Q: What surface does this antibody Fv cover on its target, the bacterial ribosomal processing cysteine protease Prp?

The target sequence is: MIRAEFYEKKGNLTGFKFSGHSGYAEAGEDVACAAVSSAVQLAVNILEELGCESEVSIGDNIIECICKNDGDISNRLLYVLKQHLEAILEEFPNTIKIIISEV

The starting design is: VH: EVQLLESGGGLVQPGGSLRLSCAASGFTFSSAEMSWVRQAPGKGLEWVSSISSDGDSTYYADSVKGRFTISRDNSKNTLYLQMNSLRAEDTAVYYCARLVDFFFFFSGALGVWGQGTTVTVSS VL: QAVLTQPASLSASPGASASLTCTLRSGINVGGYWIYWYQQKPGSPPQYLLRYDSKSLKQQGSGVPSRFSGSKDASANAGILLISGLQSEDEADYYCMISHGGGYVFGGGTKLTVL

A model of the two together, with the target as the first chain:
């Protein structure tokens, strides 16, 4: 199961931490993992292209992104990313656990 | 400790066959994508073949398609390369490598390598 | 028309920096590829160093010193491995790699001499 944690401060999304294991998955979890990986890489690259200041850490089955600027662009992009994961979860039930954490 | 140990190399005549083995330990082999990479004497690295963790997907370099078959036995933690119709240009050190990736979509890093086994194809 | 081209050799002094290039052929763009780097010392198997896609999307191999870093030069259509603070043990062969055409493709390798 993919754990998709979004960070929130004062109603705005400010970052995320995604984690999961390759192998031993629920039905469709390997497809969901591929879809999440693609979406997250796109989101990080768009943040960089638009000049949004962010810190990205990549570890074993973990990626974390912390947006430093309080820009409307980063909040809107992270919200779209969250909606995208919700759409994947509709197609592949029980593959993603979406969590909001106040920071 | 993660370890990969290749075996089965040797001297063979053109047109002959060999089967290479790679014994894996120190990790969950059934969860890992695996590759074979070769290196001809004094030459660079050449990717040969890859296999998915469950064995259902296999990939081959054009230079070996139709002659080589990658397989795995997850119950024995062993990767195989069956090499048929061997040619002089197949002479190389053959490395077993484990792919490591956080997001394994499209590609993995060849993060763990064995010591290699030498195949010599000569008449 | 090799997919990846690396210079055959490069020399640099201890303490200096070395910039190793990996040029993609025309028709494919470095911006669309993760560039993987491997080090190989004589008599040893290759060792994974790092991979680079962008400033934010990069990954250092386990135990690889931070003086090794990746980048891209879009105008040259190339991936770059930078080694700063060169040490004598950095003398080795260096290979770049991409995922292309349903498999992996290596460059021809660069022999780095530290003198």
């Amino acid at each position: 199961m993919i754990r998709a944690e979004f960070y929130e401060k004062k109603g705005n999304l400010t970052g995320f931490k995604f984690s999961g294991h390759s192998g031993y998955a629920e039905a469709g979890e390997d497809v969901a993992c591929a879809a999440v990986s693609s979406a997250v890489q796109l989101a990080v690259n768009i943040l960089e292209e638009l000049g949004c200041e962010s810190e990205v850490s990549i570890g074993d089955n973990i990626i974390e992104c912390i947006c430093k600027n309080d820009g409307d662009i980063s909040n809107r992009l992270l919200y779209v990313l969250k909606q995208h994961l919700e759409a994947i979860l509709e197609e592949f039930p029980n593959t993603i656990k979406i969590i909001i954490s106040e920071v | 400790e993660v370890q990969l140990l290749e075996s089965g190399g040797g001297l063979v005549q053109p047109g002959g066959s060999l089967r290479l083995s790679c014994a894996a330990s120190g990790f969950t082999f059934s969860s890992a994508e695996m590759s074979w990479v070769r290196q001809a004497p004094g030459k660079g690295l050449e990717w040969v073949s890859s296999i998915s963790s469950d064995g259902d997907s296999t990939y081959y370099a054009d230079s070996v398609k139709g002659r080589f078959t990658i397989s795995r036995d997850n119950s024995k933690n062993t990767l195989y390369l069956q090499m048929n119709s061997l040619r002089a240009e197949d002479t190389a050190v053959y490395y077993c490598a484990r792919l490591v990736d956080f997001f394994f979509f499209f590609s993995g890093a060849l993060g763990v390598w064995g010591q290699g086994t030498t195949v010599t194809v000569s008449s | 028309q090799a997919v990846l081209t690396q210079p055959a050799s490069l020399s640099a002094s201890p303490g200096a920096s070395a910039s190793l290039t990996c040029t993609l052929r025309s028709g494919i763009n470095v911006g669309g590829y993760w560039i993987y780097w491997y080090q190989q010392k004589p008599g040893s198997p290759p060792q994974y160093l790092l991979r680079y896609d962008s400033k934010s999307l990069k990954q250092q191999g386990s135990g690889v010193p931070s003086r090794f870093s990746g980048s891209k030069d879009a105008s040259a259509n190339a991936g770059i491995l930078l080694i700063s603070g060169l040490q004598s043990e950095d003398e080795a062969d260096y290979y770049c790699m991409i995922s292309h055409g349903g498999g992996y493709v290596f460059g021809g390798g660069t022999k780095l001499t530290v003198l």

A: It covers one face of a helix and the neighbouring strands. Phenylalanines in heavy-chain CDR-H3 lie against a largely hydrophobic patch, while light-chain CDR-L1 and CDR-L2 meet the helix from Gln41 to Glu48. All structures and outcomes here are predicted rather than measured. Numbering runs sequentially along each chain, and residues without a chain label are the target's. Each step is compared with the parent, the best design so far.

Q: Light-chain Asp53, in CDR-L2, only grazes Asn45. What does Asp53Tyr do?

A: It is predicted to improve binding and becomes the parent. The tyrosine lies against Gln41 and hydrogen-bonds to it, probably helped by its greater reach and broad ring.

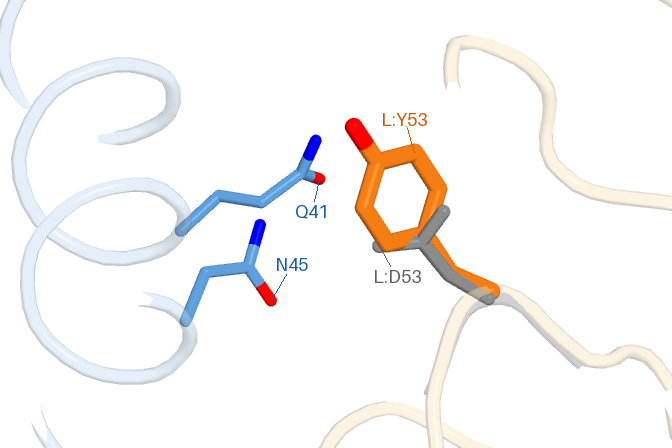
Light-chain Asp53Tyr with Gln41 and Asn45, showing the old side chain in gray, the new in orange and target residues in blue. Each close-up shows one of several predicted models, with close polar atoms joined by dashes; the description keeps to bonds found in a majority of the models.

Q: In this parent, light-chain Ser54 hydrogen-bonds to Glu48. What about Ser54Tyr?

A: It comes out far behind in the prediction. No reliable binding arrangement emerges, perhaps because the ring cannot fit where serine does.

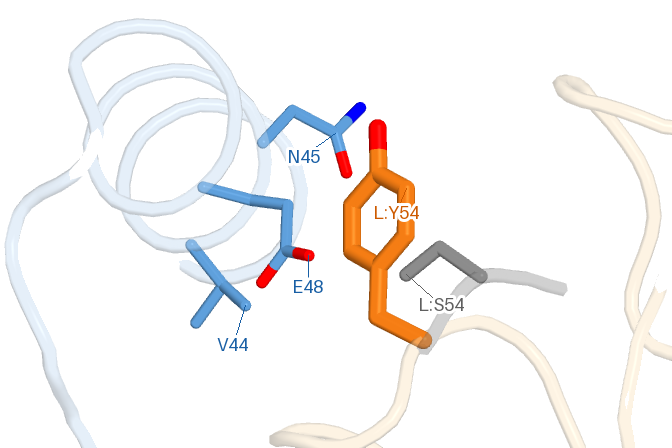
Light-chain Ser54Tyr beside Val44, Asn45 and Glu48.

Q: Heavy-chain Phe102, in CDR-H3, rests against Ile58. How does Phe102Tyr fare?

A: It is predicted to be neutral, so phenylalanine stays. The tyrosine just brushes Tyr24, suggesting that this position's contact with Ile58 matters little.

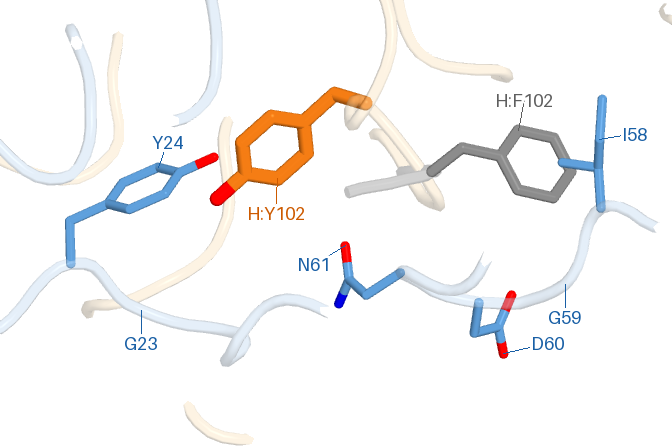
Heavy-chain Phe102Tyr with Tyr24 and Ile58 through Asn61.

Q: Light-chain Leu57 sits against Gln41 and Val44 on the helix. And Leu57His?

A: That variant is a far poorer predicted binder, with no dependable placement. A polar ring is probably a poor substitute for leucine beside the hydrophobic valine.

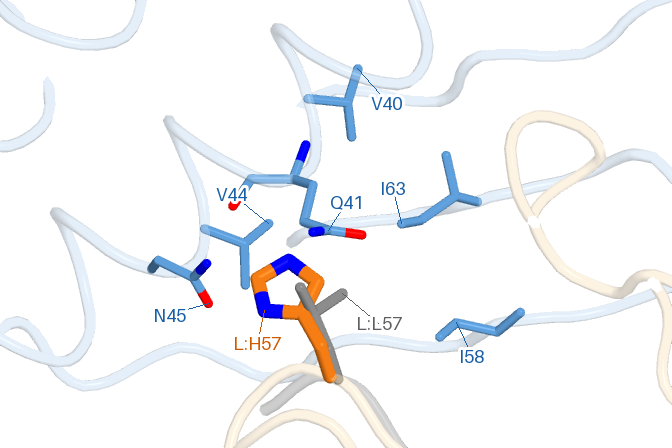
Light-chain Leu57His, overlaid on the parent's pose, near Gln41 and Val44.

Q: Heavy-chain Phe104 contacts Ser37 and Ile63. What happens with Phe104Pro?

A: It is predicted to improve binding greatly and is carried forward alongside light-chain Tyr53. The proline nestles against Ile58 and Ile63, and its backbone hydrogen-bonds to Gln41. Heavy-chain Phe105 also gains contact with Ile58, and light-chain Trp34 with Gln41. Proline restricts the backbone, which may hold CDR-H3 in a shape that suits this surface.

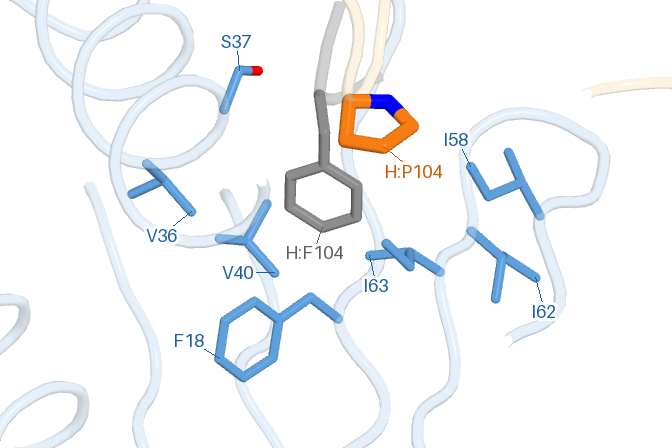
Heavy-chain Phe104Pro with Ser37, Ile58 and Ile63.

Q: With heavy-chain Pro104 now meeting Gln41 and both isoleucines, what does Pro104Arg do?

A: It is predicted to impair binding. The binder shifts, with arginine lying along Tyr24 and hydrogen-bonding to the Ser22 backbone. These contacts apparently cannot make up for proline's fit.

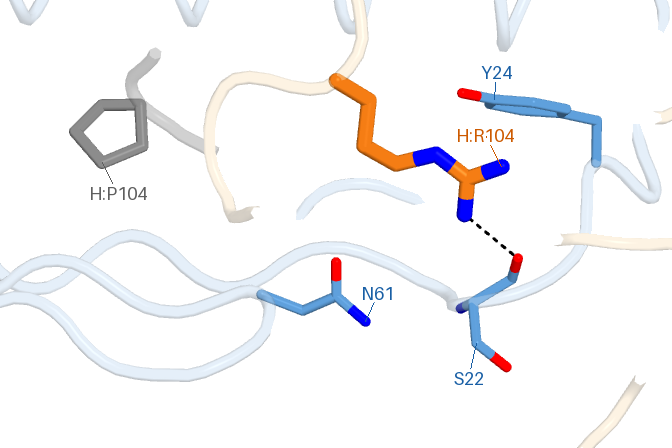
Heavy-chain Pro104Arg near Ser22 and Tyr24, with the parent overlaid on the new pose.

Q: Heavy-chain Phe105 leans on Ile58. How about Phe105Asn?

A: It comes out behind in the prediction. Asparagine hydrogen-bonds to Tyr24 and the Asp30 backbone, but the binder moves and heavy-chain Pro104 loses its bond to Gln41. The new polar contacts seem worth less than the arrangement they displace.

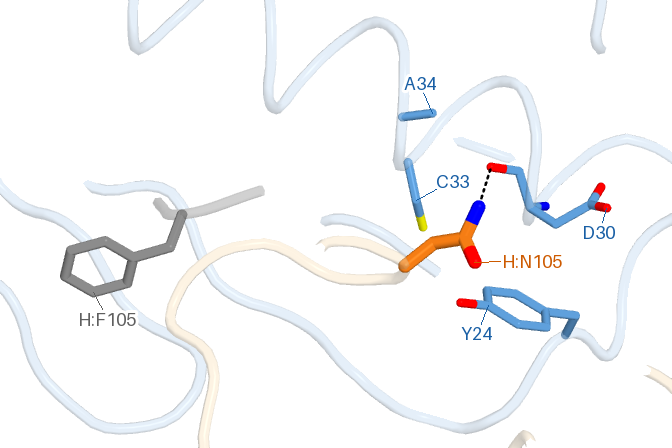
Heavy-chain Phe105Asn near Tyr24 and Asp30, with the parent overlaid on the new pose.

Q: Heavy-chain Phe103 is tucked among Phe18, Ser19, Gly20, Val36 and Asn61, with a backbone hydrogen bond to Asn61. What follows from Phe103Asn?

A: The replacement is predicted to be strongly deleterious. In a shifted pose, asparagine touches Asn61 and bonds to the Ile62 backbone, while heavy-chain Pro104 loses Gln41, Ile58 and Ile63. A small amide probably cannot fill the ring's place.

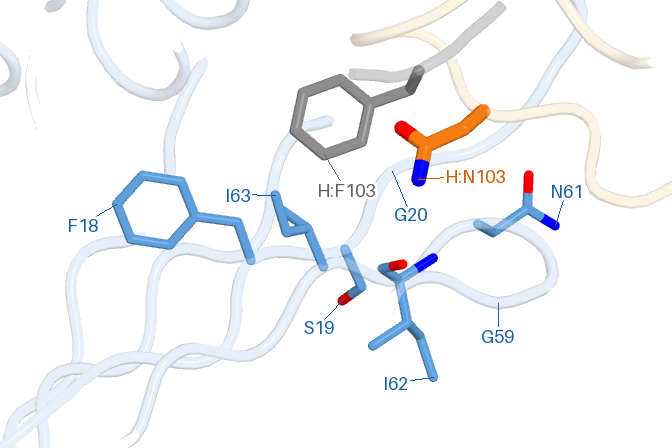
Heavy-chain Phe103Asn with Phe18, Gly20, Asn61 and Ile62.

Q: Heavy-chain Asp101 sits near Asp60, another negative charge. What does Asp101Arg give?

A: A far poorer predicted binder. Arginine forms no salt bridge and merely skims Asn61, and heavy-chain Pro104 loses contact with Ile58. The loop may be disturbed, though the contacts do not fully explain so large a drop.

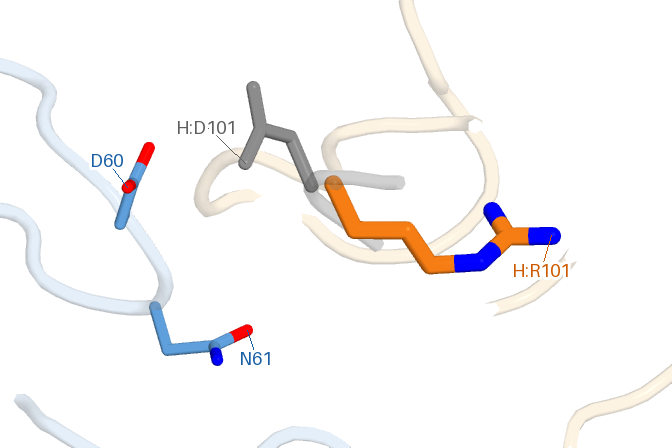
Heavy-chain Asp101Arg beside Asp60 and Asn61.

Q: Back at light-chain Ser54, with its bond to Glu48, what about Ser54Glu?

A: It is predicted to impair binding severely, and no trustworthy pose results. Glutamate is longer than serine and would plausibly repel Glu48.

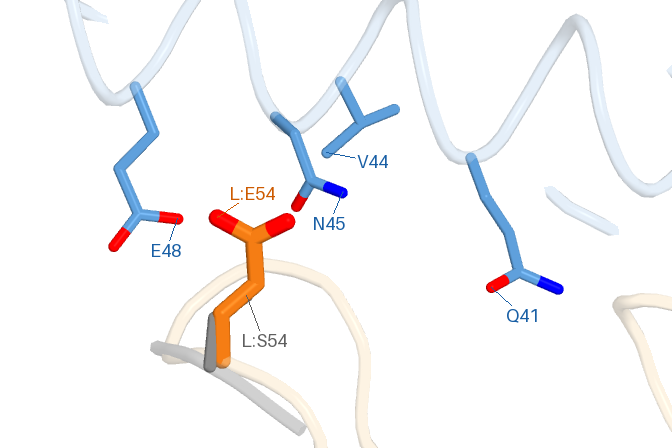
Light-chain Ser54Glu, overlaid on the parent's pose, near Asn45 and Glu48.

Q: And light-chain Leu57Arg, replacing the leucine against Gln41 and Val44?

A: It comes out far behind in the prediction, with the binder's position uncertain. Together with histidine, this suggests that the spot needs a nonpolar side chain.

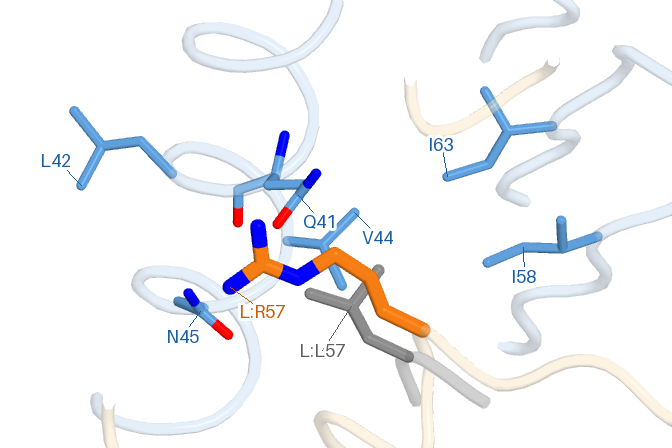
Light-chain Leu57Arg, overlaid on the parent's pose, near Gln41 and Val44.

Q: Light-chain Ser54 offers Glu48 a hydroxyl. How does Ser54Thr compare?

A: It is predicted to be deleterious. The Glu48 bond survives, but light-chain Trp34 no longer presses against Gln41. Even an added methyl may crowd this site, consistent with the heavier penalties for tyrosine and glutamate.

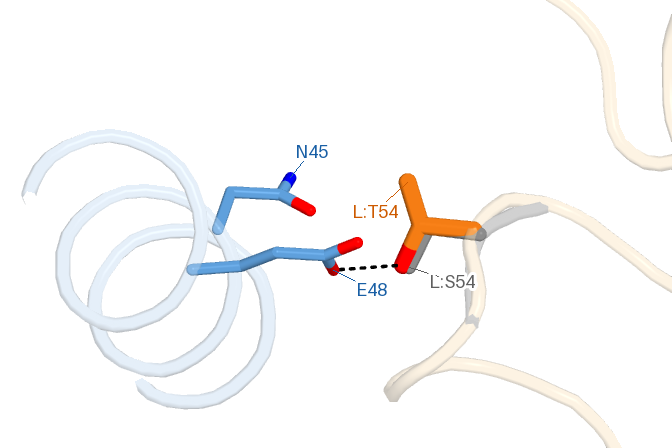
Light-chain Ser54Thr with Asn45 and Glu48.

Q: What about heavy-chain Phe105Tyr, which adds a hydroxyl to the ring touching Ile58?

A: The result is a poorer predicted binder. Tyrosine hydrogen-bonds to Tyr24, contacts Cys33 and Ala34, and bonds through its backbone to Ser37. The accompanying shift pulls heavy-chain Phe103 off Phe18, Ser19 and Gly20, which likely outweighs those gains.

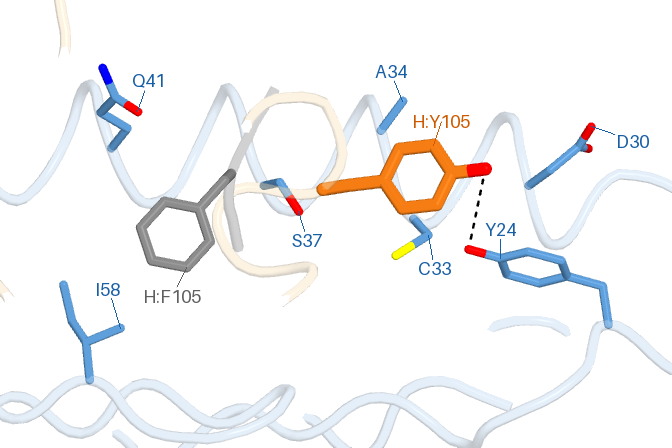
Heavy-chain Phe105Tyr with Tyr24, Cys33, Ala34, Ser37 and Ile58.

Q: Heavy-chain Pro104 engages Gln41, Ile58 and Ile63. What happens with Pro104Thr?

A: It is predicted to impair binding. Threonine finds no lasting contact, the binder moves, and heavy-chain Phe103 loses Gly20 and Val36. Compact size without proline's constraint appears insufficient.

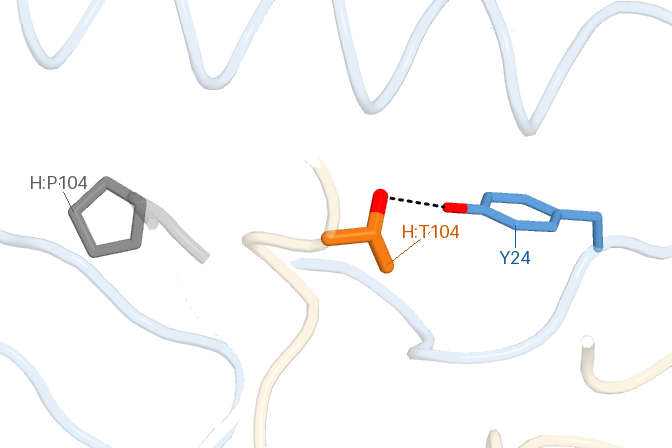
Heavy-chain Pro104Thr and Tyr24, with the parent overlaid on the new pose.

Q: How does heavy-chain Phe105Leu fare, putting an aliphatic group where the ring meets Ile58?

A: In the prediction it comes out far behind. Leucine settles against Ser37 in an altered pose, and heavy-chain Phe103 again loses Gly20 and Val36. Asparagine and tyrosine also move the binder, so both phenylalanine's shape and its nonpolar character seem to matter.

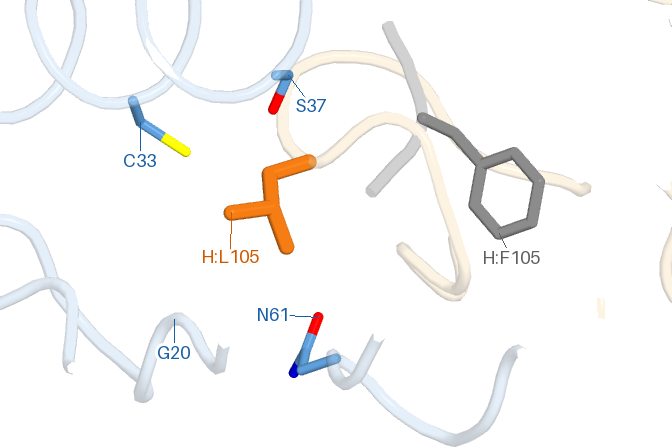
Heavy-chain Phe105Leu near Cys33 and Ser37, with the parent overlaid on the new pose.

Q: And heavy-chain Pro104Trp, at the proline adjoining Gln41 and the two isoleucines?

A: It is predicted to be strongly deleterious. Tryptophan lies against Cys33, and the repositioned heavy-chain Phe103 leaves Ser19, Gly20 and Val36. Bulk probably compounds the loss of proline's backbone constraint.

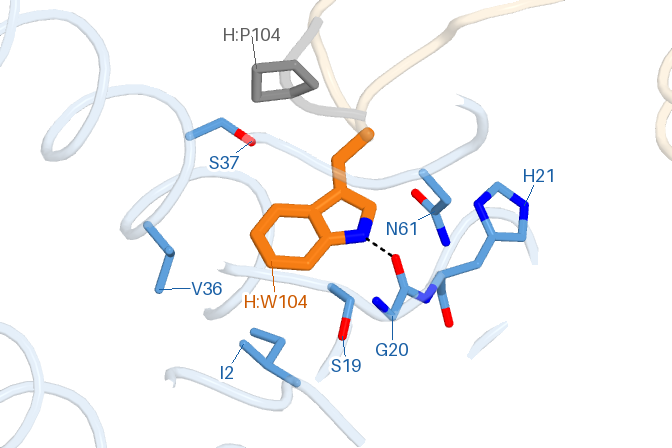
Heavy-chain Pro104Trp with Ser19, Gly20 and Val36, the parent overlaid on the new pose.

Q: Heavy-chain Phe103 occupies the site lined by Phe18, Gly20 and Val36. What does Phe103Tyr do?

A: It makes a much poorer predicted binder. Tyrosine only grazes Ile63, the pose changes, and heavy-chain Pro104 loses Gln41 and both isoleucines. The site seems to accommodate an added hydroxyl no better than asparagine's amide.

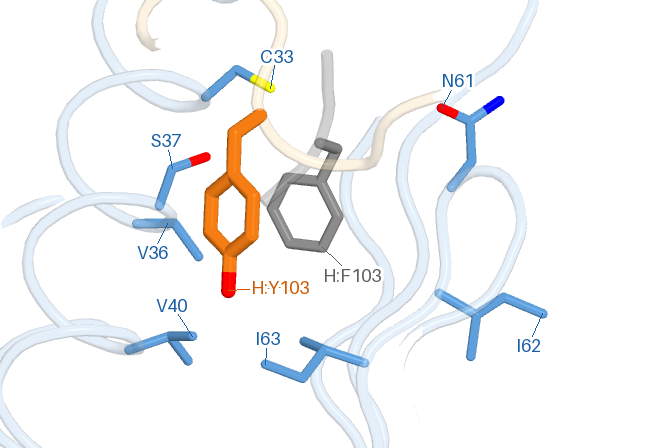
Heavy-chain Phe103Tyr with Val36, Asn61 and Ile63.

Q: Which design is best overall?

A: The one with light-chain Asp53Tyr + heavy-chain Phe104Pro. It is a far better predicted binder than the start, with moderate confidence in its modelled interface.

Its sequence is: VH: EVQLLESGGGLVQPGGSLRLSCAASGFTFSSAEMSWVRQAPGKGLEWVSSISSDGDSTYYADSVKGRFTISRDNSKNTLYLQMNSLRAEDTAVYYCARLVDFFPFFSGALGVWGQGTTVTVSS VL: QAVLTQPASLSASPGASASLTCTLRSGINVGGYWIYWYQQKPGSPPQYLLRYYSKSLKQQGSGVPSRFSGSKDASANAGILLISGLQSEDEADYYCMISHGGGYVFGGGTKLTVL

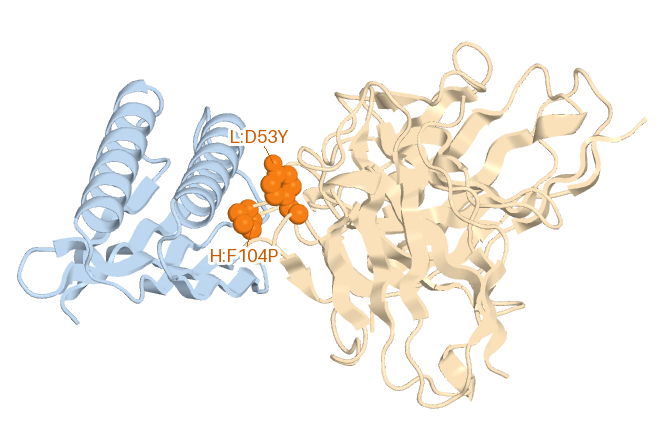
The final complex, with the target pale blue, the binder pale orange, and light-chain Asp53Tyr + heavy-chain Phe104Pro as orange spheres.

Q: What does this target want from a binder?

A: In CDR-H3, the predictions favor heavy-chain Phe103 against Phe18, Gly20 and Val36, heavy-chain Pro104 against Ile58 and Ile63, and heavy-chain Phe105 beside Ile58. Gln41 is a shared partner for that proline's backbone, heavy-chain Phe106 and light-chain Trp34, though the latter two are never varied.

Along the helix, they favor small light-chain Ser54 bonding to Glu48 and nonpolar light-chain Leu57 against Val44. Tyrosine is preferred to aspartate at light-chain position 53, although its Gln41 contacts are not evident in the final model.

Heavy-chain position 102 tolerates tyrosine in the parent where it is tried, but the predictions disfavor that extra hydroxyl, or smaller side chains, at heavy-chain positions 103 and 105. They also argue against replacing the proline, enlarging light-chain Ser54, making light-chain position 57 polar, or turning heavy-chain Asp101 into arginine despite the nearby Asp60. Above all, they favor keeping CDR-H3 seated over adding hydrogen bonds that displace it.